# Reading a minibinder interface on arsenate reductase

The starting design is a helical minibinder of 82 residues that lays its first and third helices against the target, arsenate reductase (glutaredoxin) from Campylobacterales. Every structure and outcome here is predicted, and none is measured.

Target sequence: MSTIEIWHNNRCSKSRAAFNYLKEHDYSIVVREYLKELPSREELQLVLTKLNSKPSEIIRKKEKLFRELNLKDASEEELLEAMIKHPKLIERPIVVRADRAIIARPLELIEEIL

Starting binder sequence: SNMSHAEKLKKLLALIDEADDLLEQAGPNKKDAAKLIKIAGKIKVLYDEVIKDATPKERKFLNLEYFNFMYEYDKYIKEVNQ

In silico complex, binder last:
Amino acid sequence: MSTIEIWHNNRCSKSRAAFNYLKEHDYSIVVREYLKELPSREELQLVLTKLNSKPSEIIRKKEKLFRELNLKDASEEELLEAMIKHPKLIERPIVVRADRAIIARPLELIEEIL
Amino acid sequence: SNMSHAEKLKKLLALIDEADDLLEQAGPNKKDAAKLIKIAGKIKVLYDEVIKDATPKERKFLNLEYFNFMYEYDKYIKEVNQ
Repeated sequence: MSTIEIWHNNRCSKSRAAFNYLKEHDYSIVVREYLKELPSREELQLVLTKLNSKPSEIIRKKEKLFRELNLKDASEEELLEAMIKHPKLIERPIVVRADRAIIARPLELIEEIL
Repeated sequence: SNMSHAEKLKKLLALIDEADDLLEQAGPNKKDAAKLIKIAGKIKVLYDEVIKDATPKERKFLNLEYFNFMYEYDKYIKEVNQ
């Protein structure tokens, strides 16, 4: 049974809902607290590959910091750098299983990786 | 009135998503609290409408999202009122 990693923000109700779903169904869970132990460039690039996504597709555009940093016209590389420096810009929750990942927004998408 | 169940459910999930972001960023100030009270009111009304016709699967996922939001919302409001 493969382990499920969740990039978890306990202050986010969607992230908590995803965690509670995994716990209720007895999945083996590893909690990645990406706001406490900041992801490296390599780690973030790996999860983007598993998501099959570009930085622009996972950055939180409605987060206040996105506007404060003037990221609207930023390149994909600039968006990647912004997320490395400011992990709260990363959309959550990311659910990772083996070589695949999804963002569980809406929560029902979590079933696609289980 | 004229919205289908599917449209109501989609709107409700979008409101919860918006409210979740607002709650994460909310400070202990009157403006943030008022904004959250307003959207939470809309969420509660639409939840009561949607849940009546929800399939078992819809109910399971909706309740996880709704009650996790409401738990954090209630906690925030209590803290602001202290």

Helix 1 presents a row of acids to a basic stretch of the target. Binder Asp17 pairs with target Lys14 and Arg105, binder Asp20 sits against target Cys12 and Ser13, and binder Asp21 and Glu24 both reach target Arg60 and Arg92. On helix 3, binder Phe61 and Leu64 cover target Tyr21 and Leu107, binder Glu65 pairs with target Lys14, and binder Asn68, Tyr71 and Glu72 gather around target Arg16.

All substitutions are in the binder. Each mutant is built from, and compared with, the best design so far, called the incumbent.

## 1. Asp20→Asn

With Asp20→Asn, predicted affinity is lower. The helix 1 aspartate hydrogen-bonds to the side chain of target Ser13 and the backbone of Ser13 and Lys14, and forms a salt bridge with target Arg105. Asparagine, similar in size but neutral, keeps only the packing and side-chain hydrogen bond with Ser13. The site appears to prefer a carboxylate, and the starting design stays.

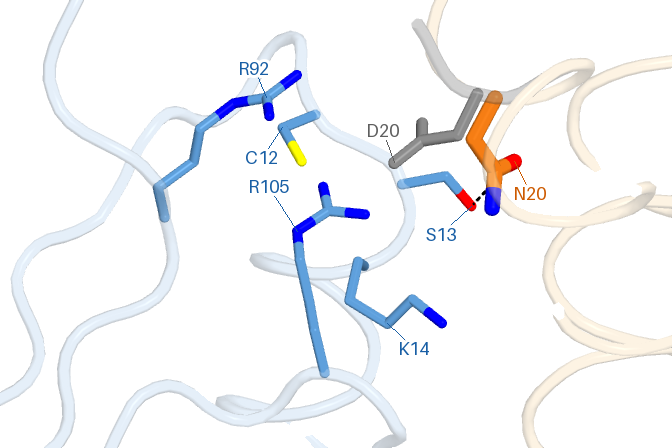
Asp20→Asn near target Cys12, Ser13, Lys14 and Arg105, with the old side chain gray, the new one orange and target residues blue. These views use one predicted model apiece and draw its polar contacts as dashes; a bond that most other predictions lack is treated as absent in the text.

## 2. Glu24→Lys/Asn68→Ser/Tyr71→Phe

This triple mutant comes out far behind in the prediction. Binder Glu24 has salt bridges to target Arg60 and Arg92, whereas lysine puts a positive charge beside both. On helix 3, Ser68 trades a hydrogen bond to target Asn20 for others to target Ser13 and Arg16, and Phe71 loses the tyrosine's contact with that arginine. Charge reversal is the likeliest culprit, although it is not tested alone.

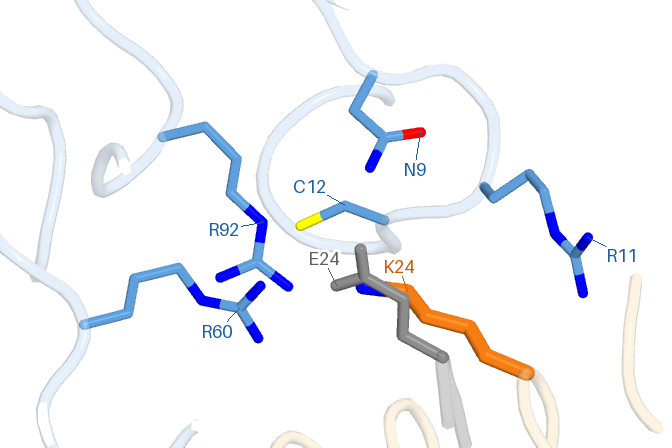
Glu24→Lys with target Asn9, Arg11, Arg60 and Arg92.

## 3. Glu65→Gln

Glu65→Gln is far inferior by the score. In the incumbent, this helix 3 glutamate lies against target Lys14 and Leu107, forming a salt bridge with the first and a hydrogen bond to the backbone of the second. The mutant cannot be placed reliably on the target, so its contacts are unknown. Since glutamine preserves the shape, the negative charge is probably what matters.

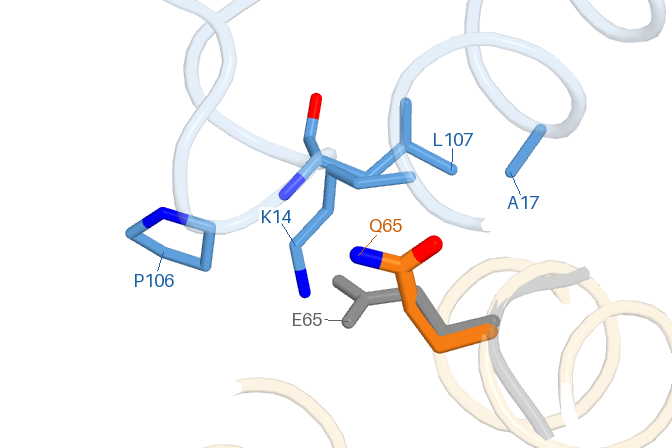
Glu65→Gln overlaid on the earlier design's pose, with target Lys14, Ala17, Pro106 and Leu107.

## 4. Leu13→Arg/Leu23→His/Asp32→Asn

Predicted affinity is higher with these three substitutions, and the mutant becomes the incumbent. None of the old residues has a stable contact with the target. On helix 1, Arg13 now forms a salt bridge with target Glu108, and the backbone of binder His23 hydrogen-bonds to target Arg11. Asn32, on helix 2, stays out of the interface.

Other contacts rearrange: binder Lys57 gives up target Glu108, while binder Glu24 and Glu72 settle against target Arg11. The gain belongs to the set as a whole.

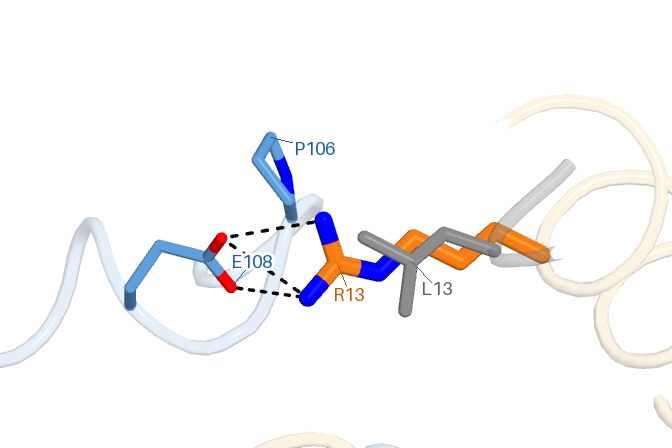
Leu13→Arg beside target Pro106 and Glu108.

## 5. Glu24→Ala/Leu64→Lys/Glu65→Lys

The prediction puts this combination far behind the incumbent, and no dependable bound arrangement emerges. Ala24 removes an acid facing target Arg60 and Arg92, Lys64 brings charge to the nonpolar patch of target Tyr21 and Leu107, and Lys65 reverses the charge facing target Lys14. Each could plausibly hurt, but their shares cannot be separated.

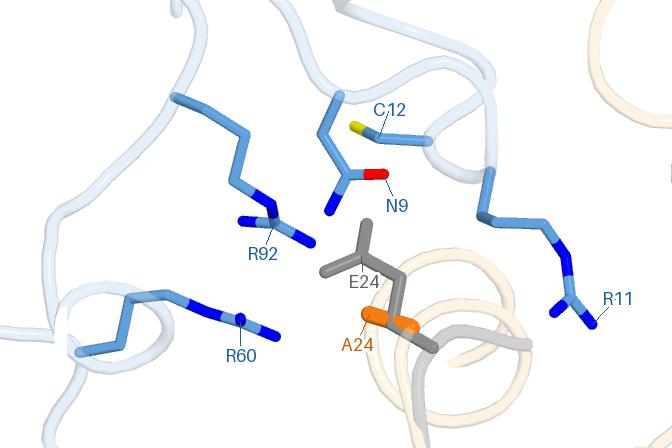
Glu24→Ala overlaid on the earlier design's pose, with target Asn9, Arg11, Arg60 and Arg92.

## 6. Ser4→Thr

Ser4→Thr leaves predicted affinity about the same. The position lies in a loop near the binder's N-terminus, where neither residue engages the target. Binder Glu24 picks up some packing against target Asn9 without evident benefit, and the substitution is not kept.

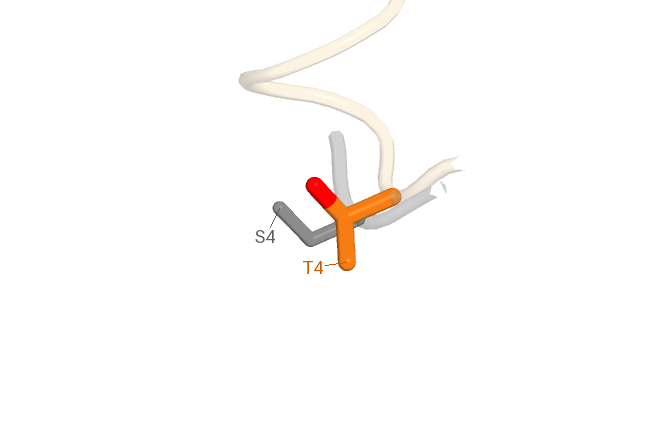
Ser4→Thr, with no target residue near enough to draw.

## 7. Asp20→Asn

Made in the current incumbent, Asp20→Asn is again inferior by the score. This time the aspartate has no salt bridge with target Arg105 to lose. Asparagine retains the hydrogen bonds to target Ser13 but slips off target Cys12, and binder Glu72 no longer rests on target Arg11. The Arg105 bridge therefore cannot explain both results, and a carboxylate may simply suit the site around Cys12 and Ser13 better.

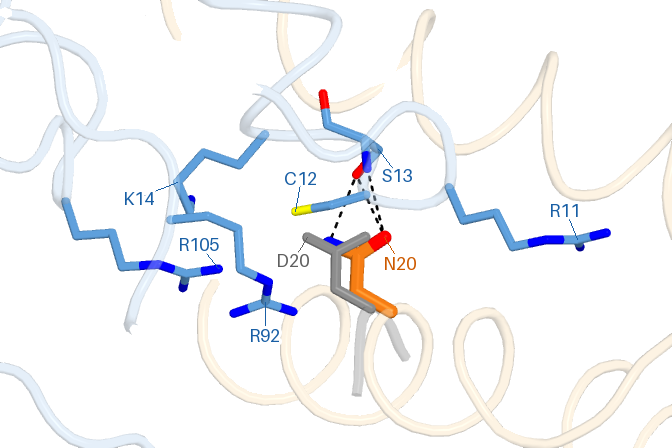
Asp20→Asn among target Arg11, Cys12, Ser13, Lys14 and Arg105.

## 8. Lys11→Tyr/Asp21→Glu

This helix 1 pair comes out ahead in the prediction, and both substitutions are carried forward. Binder position 11 makes no lasting target contact with either side chain. Binder Glu21 keeps the aspartate's salt bridges to target Arg60 and Arg92, while approaching the like charge of target Glu63. The longer side chain may meet the arginines more comfortably, but the contacts show no clear gain, and an indirect effect of Tyr11 remains possible.

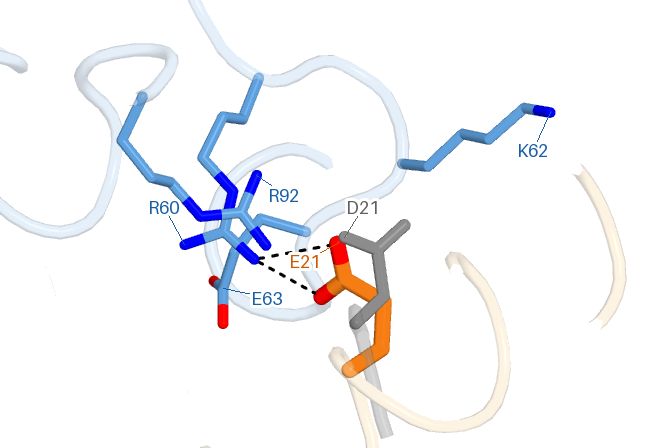
Asp21→Glu with target Arg60, Lys62, Glu63 and Arg92.

## 9. Glu21→Asp/Glu65→Arg

Predicted affinity is far lower for Glu21→Asp/Glu65→Arg, and the binder's placement becomes uncertain. Aspartate at position 21 is compatible with a well-defined interface in earlier designs, so suspicion falls mainly on Arg65. It replaces the acidic partner of target Lys14 with a bulky cation, which would be expected to repel the lysine.

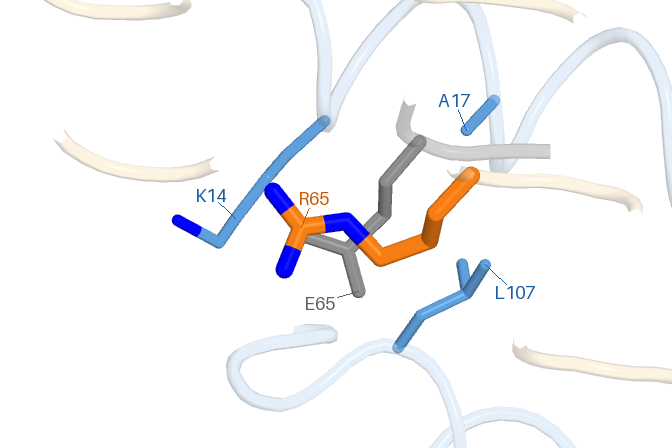
Glu65→Arg near target Lys14, Ala17 and Leu107.

## 10. His23→Phe

By the score, His23→Phe is about level with the incumbent. Both residues hydrogen-bond to target Arg11 through the backbone of helix 1, which probably explains why the kind of ring matters little. Binder Asp20 gains a hydrogen bond to the backbone of target Lys14 to no clear effect, and His23 stays.

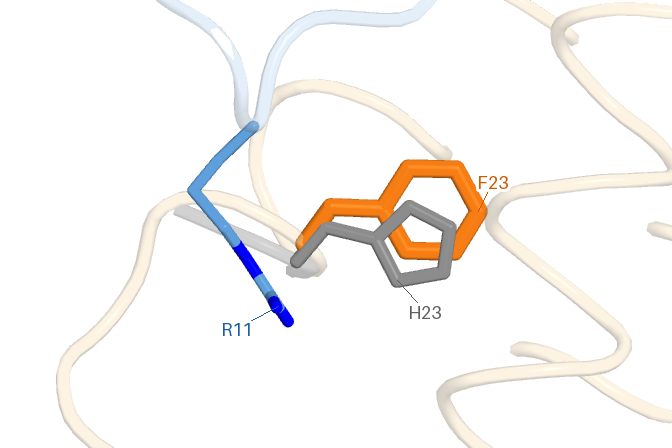
His23→Phe beside target Arg11.

## 11. Tyr76→Ala

The Tyr76→Ala mutant falls behind in the prediction. The helix 3 tyrosine only grazes target Arg11, and alanine makes no steady contact, so little is lost directly. Among several shifts elsewhere, binder Glu24 loses its hydrogen bond to target Asn9, and binder Asn68 leaves target Ser13. The large ring may help hold the binder's interface residues in position.

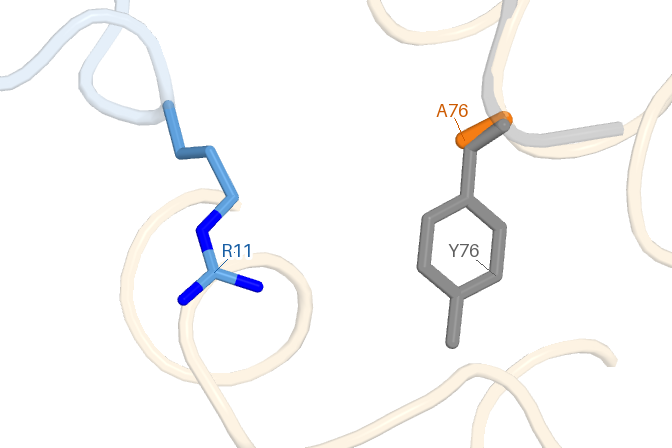
Tyr76→Ala with target Arg11.

## 12. Glu72→Leu

Glu72→Leu is superior by the score and gives the new incumbent. The helix 3 glutamate, by this stage, lies against target Arg11 and forms a salt bridge with it. Leucine gives up the bridge but nestles among target Arg11, Cys12, Ser13 and Arg16. Binder Leu64 also gains contact with target Ala17, and the backbone of binder Gln25 hydrogen-bonds to target Arg11.

Arginines have hydrocarbon stems as well as charged tips. Covering such nonpolar surface may be worth more here than an ion pair that must compete with water.

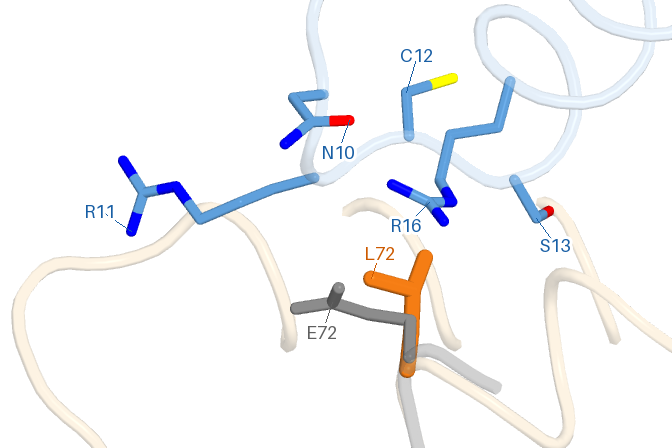
Glu72→Leu among target Asn10, Arg11, Cys12, Ser13 and Arg16.

## 13. Phe69→Ala

Phe69→Ala lowers predicted affinity. Either residue at this helix 3 position only brushes target Ser13, and the changes appear on helix 1. Binder Asp20 loses its packing against target Cys12 and Ser13, and binder Glu21 its salt bridge to target Arg92, although binder His23 gains contacts with target Arg11. The ring plausibly supports the arrangement of the two helices, and it is retained.

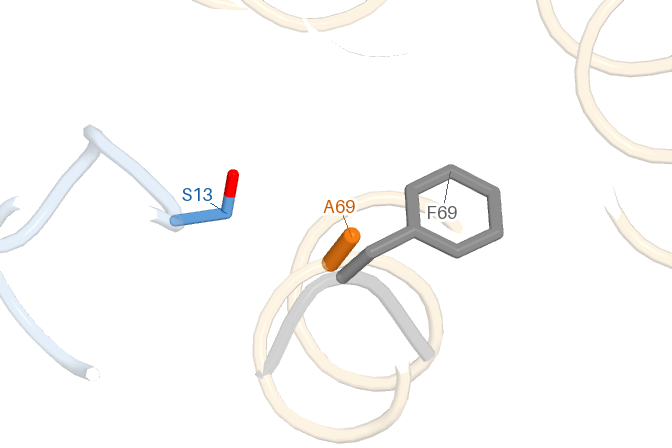
Phe69→Ala next to target Ser13.

## 14. Arg13→Ala/Phe69→Tyr

Together, these substitutions leave the prediction essentially unchanged, and neither is adopted. Ala13 forfeits the salt bridge to target Glu108, while Tyr69 keeps an aromatic ring in marginal contact with target Ser13. Binder Glu21 loses its bridge to target Arg92, and binder Glu65 gains packing against target Lys14. Unless the tyrosine compensates, the bridge made by binder Arg13 contributes little, a caution against crediting it for the gain in mutant 4.

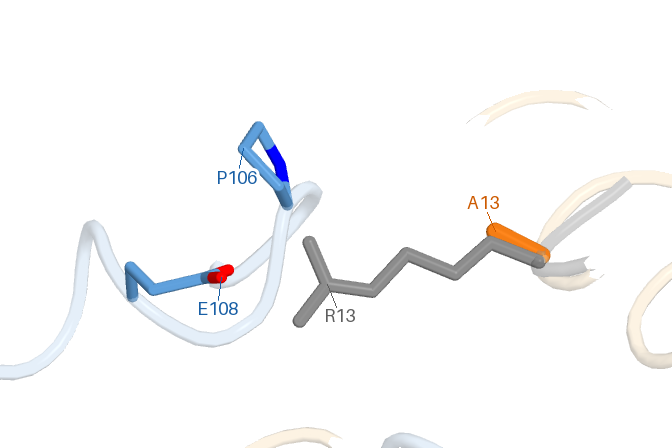
Arg13→Ala near target Pro106 and Glu108.

## 15. Asp20→Arg

Asp20→Arg comes out far behind in the prediction, with no trustworthy model of the complex. The incumbent's aspartate fits closely against target Cys12 and Ser13, amid basic residues. Arginine is probably both too long and unfavorably charged for the site, in keeping with the milder penalty for neutral asparagine.

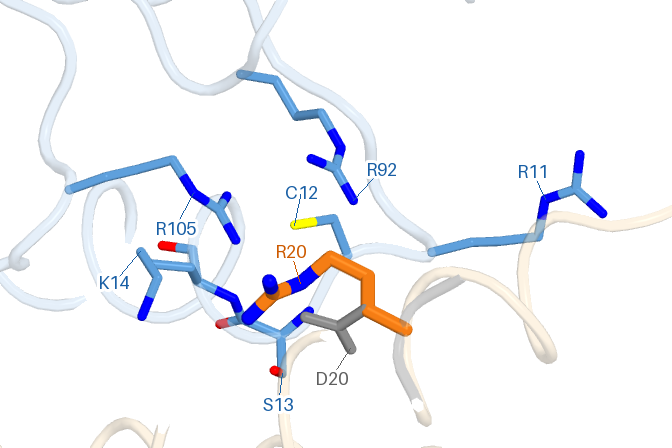
Asp20→Arg overlaid on the earlier design's pose, with target Cys12, Ser13, Lys14, Arg92 and Arg105.

## 16. Glu65→Val/Asn68→Leu/Tyr71→Asp

With these helix 3 substitutions, predicted affinity is far lower. Val65 touches target Lys14 and Leu107 but cannot form a salt bridge. Leu68 lies against target Arg16 and Ala17, without the asparagine's hydrogen bonds to target Arg16 and Asn20. Asp71 swaps packing against that arginine for a salt bridge. Losing the acid at position 65 is a likely cause, given mutant 3, though the other substitutions may contribute.

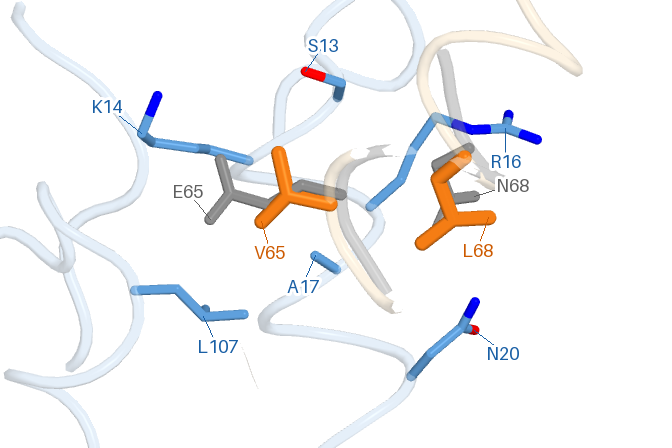
Glu65→Val/Asn68→Leu with target Lys14, Arg16, Ala17, Asn20 and Leu107.

## The final design and what the target wants

The best design is mutant 12, which carries Lys11→Tyr/Leu13→Arg/Asp21→Glu/Leu23→His/Asp32→Asn/Glu72→Leu relative to the start. Its predicted affinity is far higher than the starting design's, and its interface is modelled with confidence.

Final binder sequence: SNMSHAEKLKYLRALIDEADELHEQAGPNKKNAAKLIKIAGKIKVLYDEVIKDATPKERKFLNLEYFNFMYLYDKYIKEVNQ

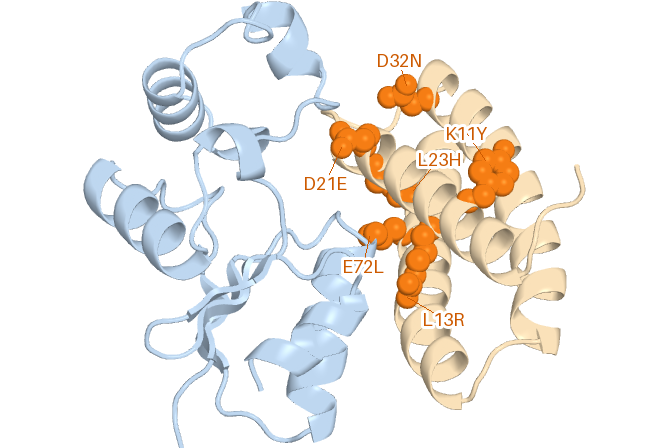
The final complex, with the target pale blue, the binder pale orange and the side chains that differ from the start as orange spheres.

The predictions favor acids facing this target's basic surface. The clearest cases are binder Glu65, opposite target Lys14, and binder Asp20, against target Cys12 and Ser13. Glutamates at binder positions 21 and 24 suit target Arg60 and Arg92, though that evidence comes from combined substitutions.

On helix 3, the predictions prefer leucine to glutamate at position 72, and large aromatic residues to alanine at 69 and 76, even though those two hardly touch the target. The favored design also keeps nonpolar Phe61 and Leu64 over target Tyr21 and Leu107, and polar Asn68 and aromatic Tyr71 at target Arg16, none of them tested alone. Binder positions 4 and 23, and perhaps 13, look more tolerant.

The changes to avoid, by these predictions, are neutralizing or reversing the charge at binder positions 20 and 65, stripping the rings from 69 and 76, and probably placing a cation beside target Arg60 and Arg92.